The target, an ECF-subfamily RNA polymerase sigma-70 factor from Bacillaceae: MSESGLTLSEQFISTELDWLEEVINQHGQMVQRITYTYVKDHATAEDLTQEIFLKVYRKIDSFHFDSSFKTWIYRIAINHCKDYLKSWHYRHVLVNEYKVMHTQGSVANSVSLQAGETAQNEQLVNAVLALPIRYREVIFLFYYEDLSIKMIAKITKSKEGTIKARLNRARKILRKQLEQEGYHERSIEQS

The starting design, a 64-residue minibinder: MSKEEEIKELKKEIRKIAKSHNSPIIMFKYLVGMVAIDILLEEKDEEKAVKIAYKLYEKLKKLQ

The predicted pose of the binder on its target:
Amino acid sequence: MSESGLTLSEQFISTELDWLEEVINQHGQMVQRITYTYVKDHATAEDLTQEIFLKVYRKIDSFHFDSSFKTWIYRIAINHCKDYLKSWHYRHVLVNEYKVMHTQGSVANSVSLQAGETAQNEQLVNAVLALPIRYREVIFLFYYEDLSIKMIAKITKSKEGTIKARLNRARKILRKQLEQEGYHERSIEQS
Amino acid sequence: MSKEEEIKELKKEIRKIAKSHNSPIIMFKYLVGMVAIDILLEEKDEEKAVKIAYKLYEKLKKLQ
């Protein structure tokens, strides 16, 4: 039988591949949702998701069990996205500096408009994506991922009071943007 | 059941539907709706919060 044909190195490789596949199966959709919240388009989010799981694989030996594995993955994912955005902004400043004094093209049209989706769907996506990242992330983690303020504070390395304040500010900003686009009026007047 | 409990149960159902689609558009509709519900609850307008929760639920059921 072929069972005894595996070398120790082949057994280690198979075990590591099984482990990584399991981590991706359990956390892949969560990580993908996180990346999309930060980087605004699906293709970039897919690339970052793969990079994040490679980081998880490389960093697993440094996991100290002083937080849950899920919290640890959240931190890796969020930090990776923020590093990507810092790198993008640095390159954008250098390349576009001679243009920056005049106008600024919006990138909110990257996914929805090219797909031929309705203007209302774009308005909803744009309202959330127009939030500054620190507000957008707390809204996403609190409402979509259903995380406690305490957990969000641990993930973002912030104080709980800061997270509460960011949630309050984010709700006010989003409410005003949606009222200007008519969403709030439709939602409220239906009785 | 109280309106607060009714909203809590509706939020659970709304979340389940939204996450089953894995769609950015549905995710953002869910976020906007949940923020609106919580704003109304902070303003003590539970009756409007329930109506918006049912409306969000119905909208999400109609989406693919």

The site on the target was mostly helical. It offered aliphatic side chains such as Val125, Val128, Leu129 and Ile139, the aromatic rings of Phe140, Tyr143 and Tyr144, and a positively charged stretch at Arg171 and Arg175. The binder laid its second helix along this surface, with its first helix reaching the target's Tyr144 and Asp146.

Every structure and every effect on binding here was computed rather than measured. Each candidate was made by editing the current lead, the best design up to that point.

## Candidate 1: Leu31→Ile and Lys59→Arg

Set against the starting design, the variant with Leu31→Ile and Lys59→Arg was predicted to be a stronger binder. In the binder's second helix, Leu31 had rested against the target's Ile139, Tyr143 and Tyr144. Isoleucine, which branches closer to the backbone, met Phe140 and Tyr144 instead.

Position 59, in the third helix, made no lasting contact as either residue. A better fit at 31 is therefore the likelier explanation, although the edits were not tested apart. Both were carried forward.

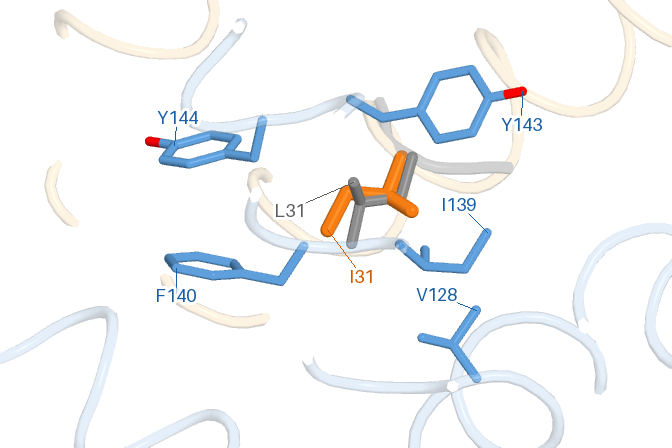
Leu31→Ile, with the old side chain in gray, the new one in orange, and target residues including Ile139, Phe140, Tyr143 and Tyr144 in blue. The close-ups each come from a single predicted structure, whose polar contacts are dashed; some don't hold up in repeat predictions, and the text doesn't count them.

## Candidate 2: Asn22→Ala and Phe28→Gln

The Asn22→Ala, Phe28→Gln variant showed sharply reduced predicted binding and could not be placed reliably on the target. The binder's loop residue Asn22 had only grazed the target's Gln32, while Phe28, in the second helix, had nestled among Tyr36, Val125, Val128 and Leu129. Putting a polar amide on that greasy patch probably did most of the damage.

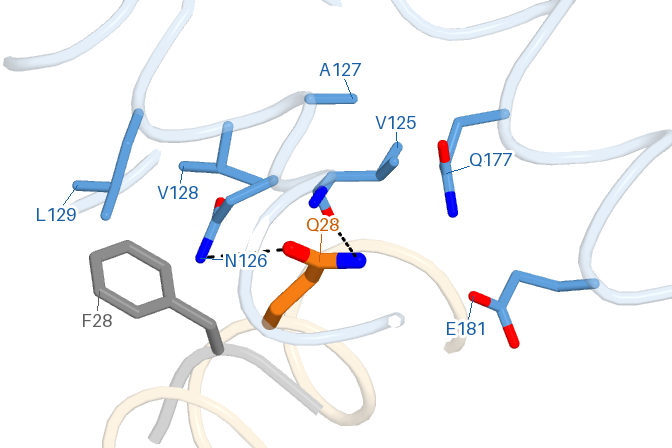
Phe28→Gln, shown with target residues including Val125, Val128 and Leu129.

## Candidate 3: Ile39→Phe and Lys48→Arg

Modelling indicated that Ile39→Phe with Lys48→Arg weakened the interface. Position 39, in the second helix, lay against the target's Arg175 before and after. In the third helix, Lys48 had touched the target's Glu189, and arginine gave up that contact. The binder's Lys19 also ended up near the target's Arg33, a like charge. Any of these changes could have contributed.

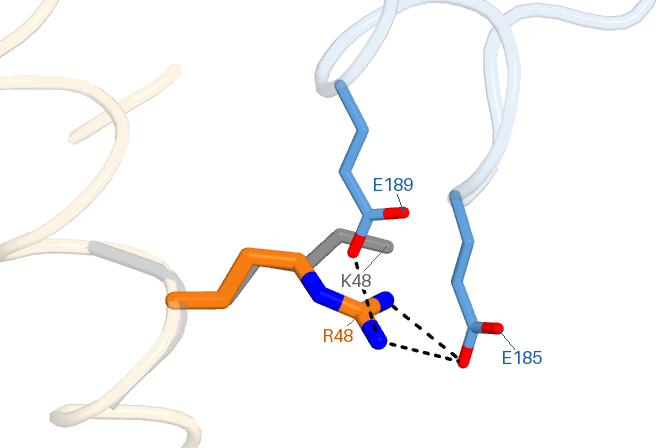
Lys48→Arg beside the target's Glu185 and Glu189, with the old binder laid onto the new pose.

## Candidate 4: Val35→Ile

Val35→Ile weakened predicted binding. Midway along the second helix, valine had touched the target's Tyr143, Arg171 and Leu174. Isoleucine traded Arg171 for Ile139, and the binder's Ile31 lost contact with the target's Phe140. A single extra carbon apparently disturbed the neighbouring packing, which suggests there is little spare room here.

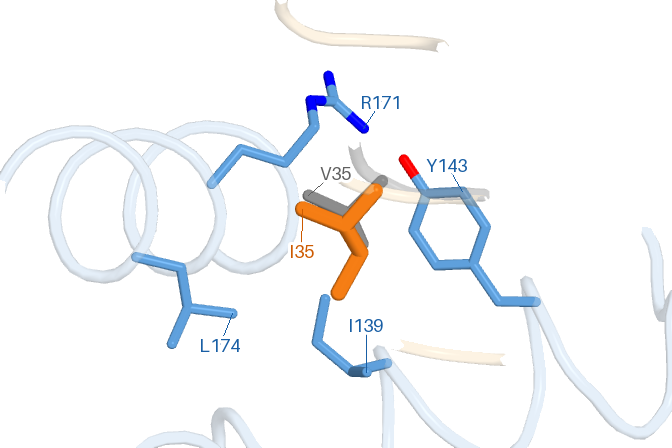
Val35→Ile among the target's Ile139, Tyr143, Arg171 and Leu174.

## Candidate 5: Asp38→Asn and Lys55→Gln

For Asp38→Asn with Lys55→Gln, the computed effect was strongly unfavorable, leaving no dependable binding pose. Asp38, in the second helix, had leaned on the target's Tyr143 and hydrogen-bonded to it. Lys55, in the third helix, had no regular partner. Asparagine keeps roughly aspartate's shape but lacks its charge, so the carboxylate may matter, though the second edit cannot be ruled out.

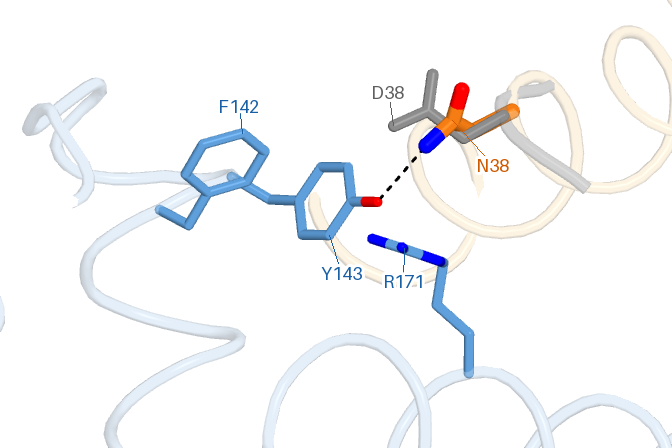
Asp38→Asn with the target's Phe142, Tyr143 and Arg171.

## Candidate 6: Asp38→Tyr and Lys51→Gln

Versus the current lead, the Asp38→Tyr, Lys51→Gln variant was expected to be much the weaker binder. Again its placement was uncertain, and again the third-helix lysine had held no stable contact. The shared loss of Asp38 suggests that neither a neutral amide nor a bulky ring can replace the small acid beside the target's Tyr143.

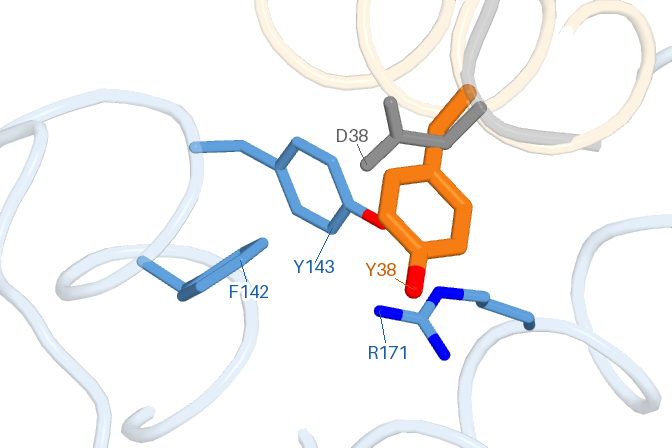
Asp38→Tyr with the target's Phe142, Tyr143 and Arg171.

## Candidate 7: Ile25→Arg and Glu43→Ala

The Ile25→Arg, Glu43→Ala variant, set against the current lead, was a weaker binder in the prediction. These edits sat at opposite ends of the second helix. Ile25 had made a hydrophobic contact with the target's Val125, and Glu43 a salt bridge with its Arg175. Neither replacement found a consistent partner, so either loss could explain the result.

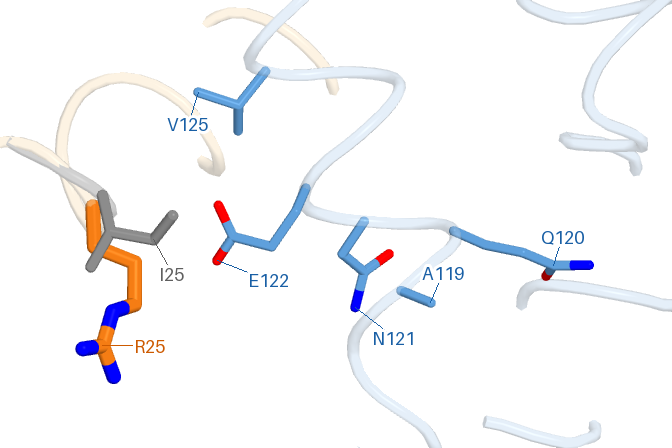
Ile25→Arg near target residues including Asn121, Glu122 and Val125.

## Candidate 8: Ile25→Glu and Phe28→Leu

The Ile25→Glu, Phe28→Leu variant showed essentially unchanged predicted binding and was not kept. Glu25 let go of the target's Val125. Leu28 held on to Val125 and Leu129 but no longer reached Tyr36 or Val128. Meanwhile, the binder's Arg59 gained a hydrogen bond to the target's Asn121, which may have compensated. A smaller hydrophobic residue seemed tolerable at 28, and the contact at 25 looked dispensable.

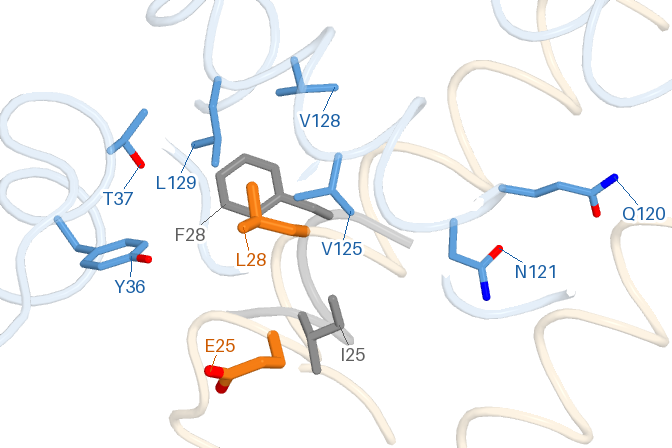
Phe28→Leu and Ile25→Glu with target residues including Tyr36, Asn121, Val125 and Leu129.

## Candidate 9: Lys19→Leu

In the model, Lys19→Leu left the interface about as strong as before. This first-helix lysine had lain against the target's Tyr144 and hydrogen-bonded to its backbone, and leucine kept only the packing. The binder's Arg15 picked up a bond to that backbone but lost its salt bridge to the target's Asp146. The exchanges seemed to balance, and the current lead stayed.

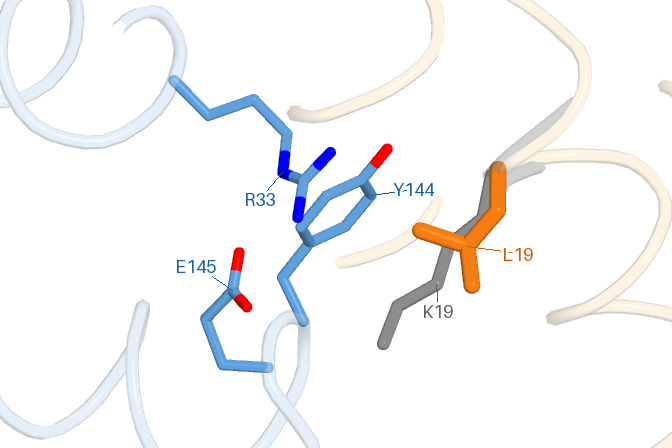
Lys19→Leu beside the target's Arg33, Tyr144 and Glu145.

## Candidate 10: Glu42→Met

Glu42→Met improved predicted binding. In the current lead, Glu42, late in the second helix, only brushed the target's Arg171 despite their opposite charges. Methionine settled against it. Arginine has a hydrocarbon stem as well as a charged tip, and a flexible nonpolar side chain plausibly made better use of that surface. The edit was carried forward.

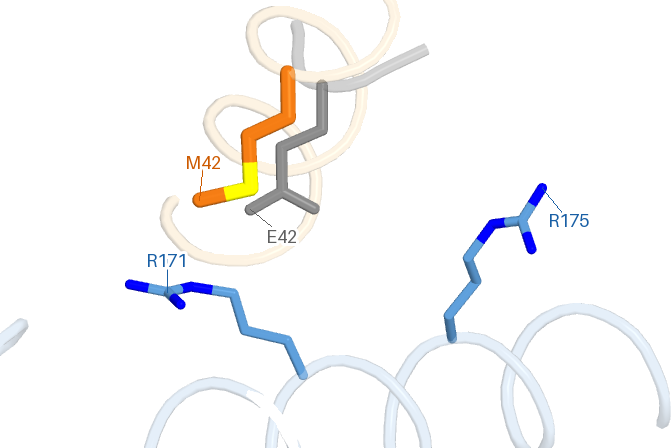
Glu42→Met with the target's Arg171 and Arg175.

## Candidate 11: Met27→Phe and Val35→Tyr

Together, Met27→Phe and Val35→Tyr were computed to be highly unfavorable, and no trustworthy pose emerged. In the second helix, Met27 had fitted against the target's Arg33, Phe140 and Tyr144, and Val35 against Ile139, Tyr143 and Leu174. Since even isoleucine had fared worse at 35, crowding by tyrosine is a reasonable guess. A rigid ring at 27 may have added to it.

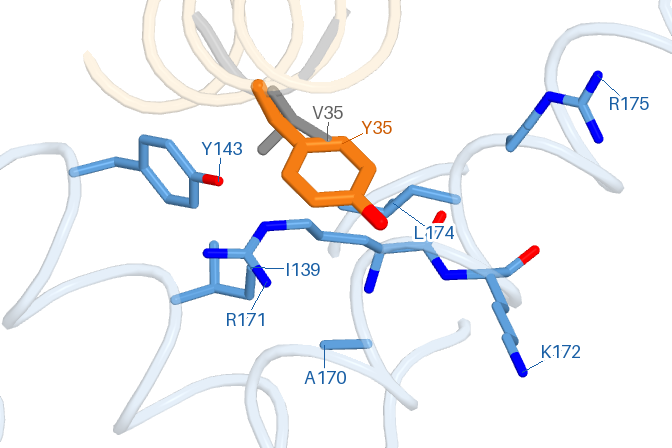
Val35→Tyr laid onto the earlier design's pose, with target residues including Ile139, Tyr143, Arg171 and Leu174.

## Candidate 12: Met42→Phe and Glu43→Tyr

Compared with the current lead, the Met42→Phe, Glu43→Tyr variant was predicted to be far weaker. Phe42 did not keep methionine's contact with the target's Arg171. Tyr43 touched and hydrogen-bonded to Arg175 but could not form a salt bridge. The binder shifted, its Ile39 leaving the target's Arg171 and its Ala36 meeting Leu178. The new contacts apparently did not make up for the looser hold on the arginines.

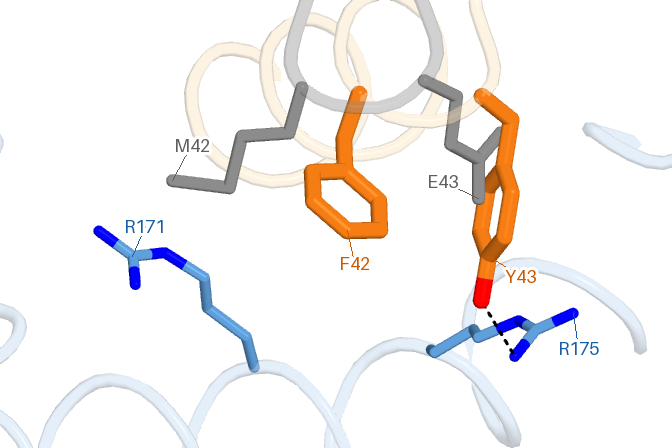
Met42→Phe and Glu43→Tyr with the target's Arg171 and Arg175.

## Candidate 13: Ile39→Phe and Leu40→Asp

The Ile39→Phe, Leu40→Asp variant was modelled as a much weaker binder than the current lead. Ile39 had spanned the target's Arg171 and Arg175, whereas phenylalanine reached only Arg175. The binder's Glu43 also lost its salt bridge. Position 40 had no persistent target contact either way, but aspartate is a poor helix former and may have unsettled the second helix.

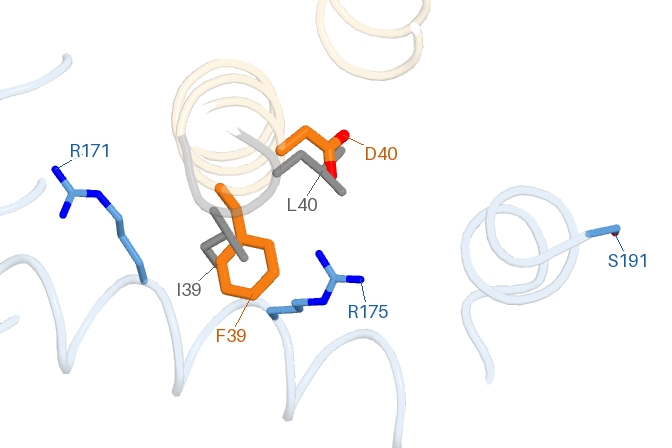
Ile39→Phe and Leu40→Asp with the target's Arg171, Arg175 and Ser191.

## Candidate 14: Phe28→Met

The Phe28→Met variant showed about the same computed binding. Methionine kept the ring's contacts with the target's Val125 and Val128 and added Leu129. As with leucine earlier, this suggests that the patch needs hydrophobic bulk more than an aromatic ring. Phe28 remained in the current lead.

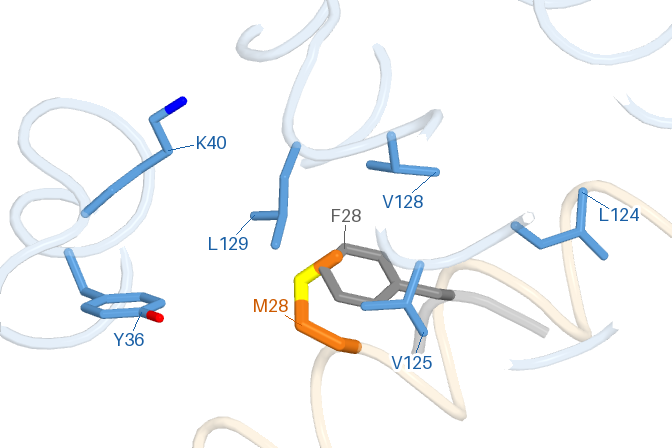
Phe28→Met with target residues including Tyr36, Val125, Val128 and Leu129.

## Candidate 15: Met34→Leu and Asp45→Glu

According to the model, Met34→Leu with Asp45→Glu greatly weakened the interface. Met34, in the second helix, had only skimmed the target's Tyr143, and leucine made fuller contact. Binder position 45, in a loop, had no settled contact as either acid. The contacts do not explain this result.

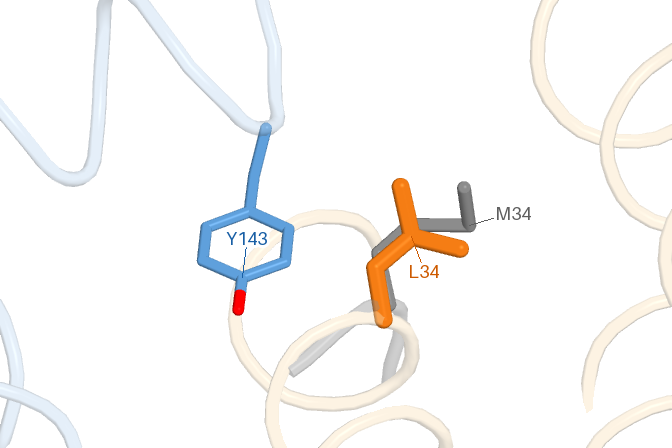
Met34→Leu beside the target's Tyr143.

## Candidate 16: Lys19→Met and Met34→Ala

Lys19→Met with Met34→Ala improved predicted binding, and both edits were kept. Met19 stayed against the target's Tyr144 without lysine's backbone hydrogen bond. Ala34 sat against Tyr143, and the binder's Ala36 gained contact with the target's Leu178.

A small residue at 34 may have let the helix settle closer, which would fit the poor showing of the leucine-containing candidate. Removing a positive charge near the target's Arg33 might also have helped, though Lys19→Leu alone had brought no gain. Neither edit can take sole credit.

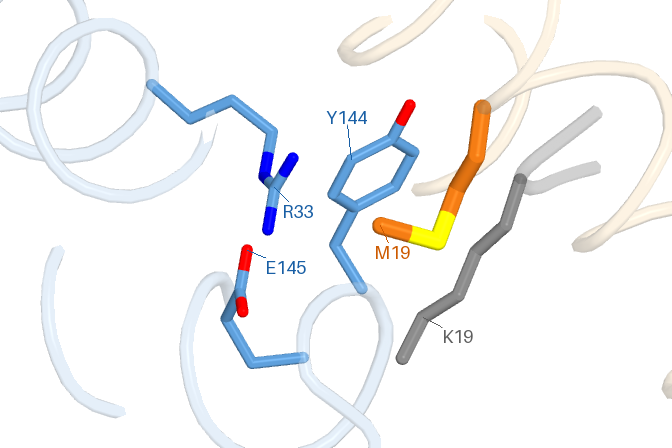
Lys19→Met beside the target's Arg33, Tyr144 and Glu145.

## The final design

Candidate 16 was the best overall, with predicted binding far better than the starting design's. It carried Lys19→Met, Leu31→Ile, Met34→Ala, Glu42→Met and Lys59→Arg.

Its sequence: MSKEEEIKELKKEIRKIAMSHNSPIIMFKYIVGAVAIDILLMEKDEEKAVKIAYKLYERLKKLQ

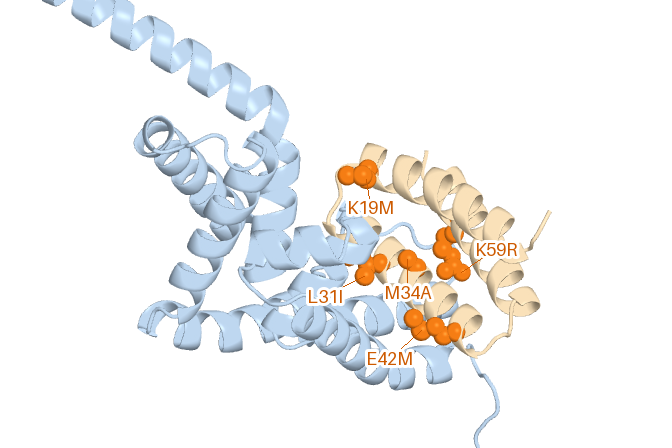
The whole final complex, with the target in pale blue, the binder in pale orange and the side chains that differ from the start as orange spheres.

The interface was predicted with confidence. It included salt bridges from the binder's Asp38, Glu43 and Arg59 to the target's Arg171, Arg175 and Glu117, respectively.

## What this target wants

The predictions favor a helix with a closely fitted hydrophobic face. Binder position 28 covers the target's Val125 patch, where phenylalanine, methionine and probably leucine serve. The binder's Met27 and Ile31 meet the target's Phe140 and Tyr144, with Met19 supporting from the first helix. Beside the target's Tyr143, small side chains are favored: valine at 35 and, less certainly, alanine at 34.

Toward the target's Arg171 and Arg175, the predictions favor a mix of acids and nonpolar packing. The binder's Asp38 and Glu43 supply the charge, with Asp38 also bonding to the target's Tyr143, while Ile39 and Met42 lie against the arginines.

The clearest thing to avoid is extra bulk at binder position 35. On the evidence of paired edits, the predictions also disfavor a polar residue at 28, leucine at 34, aromatic rings at 39, 42 or 43, and losing the acid at 38 or 43.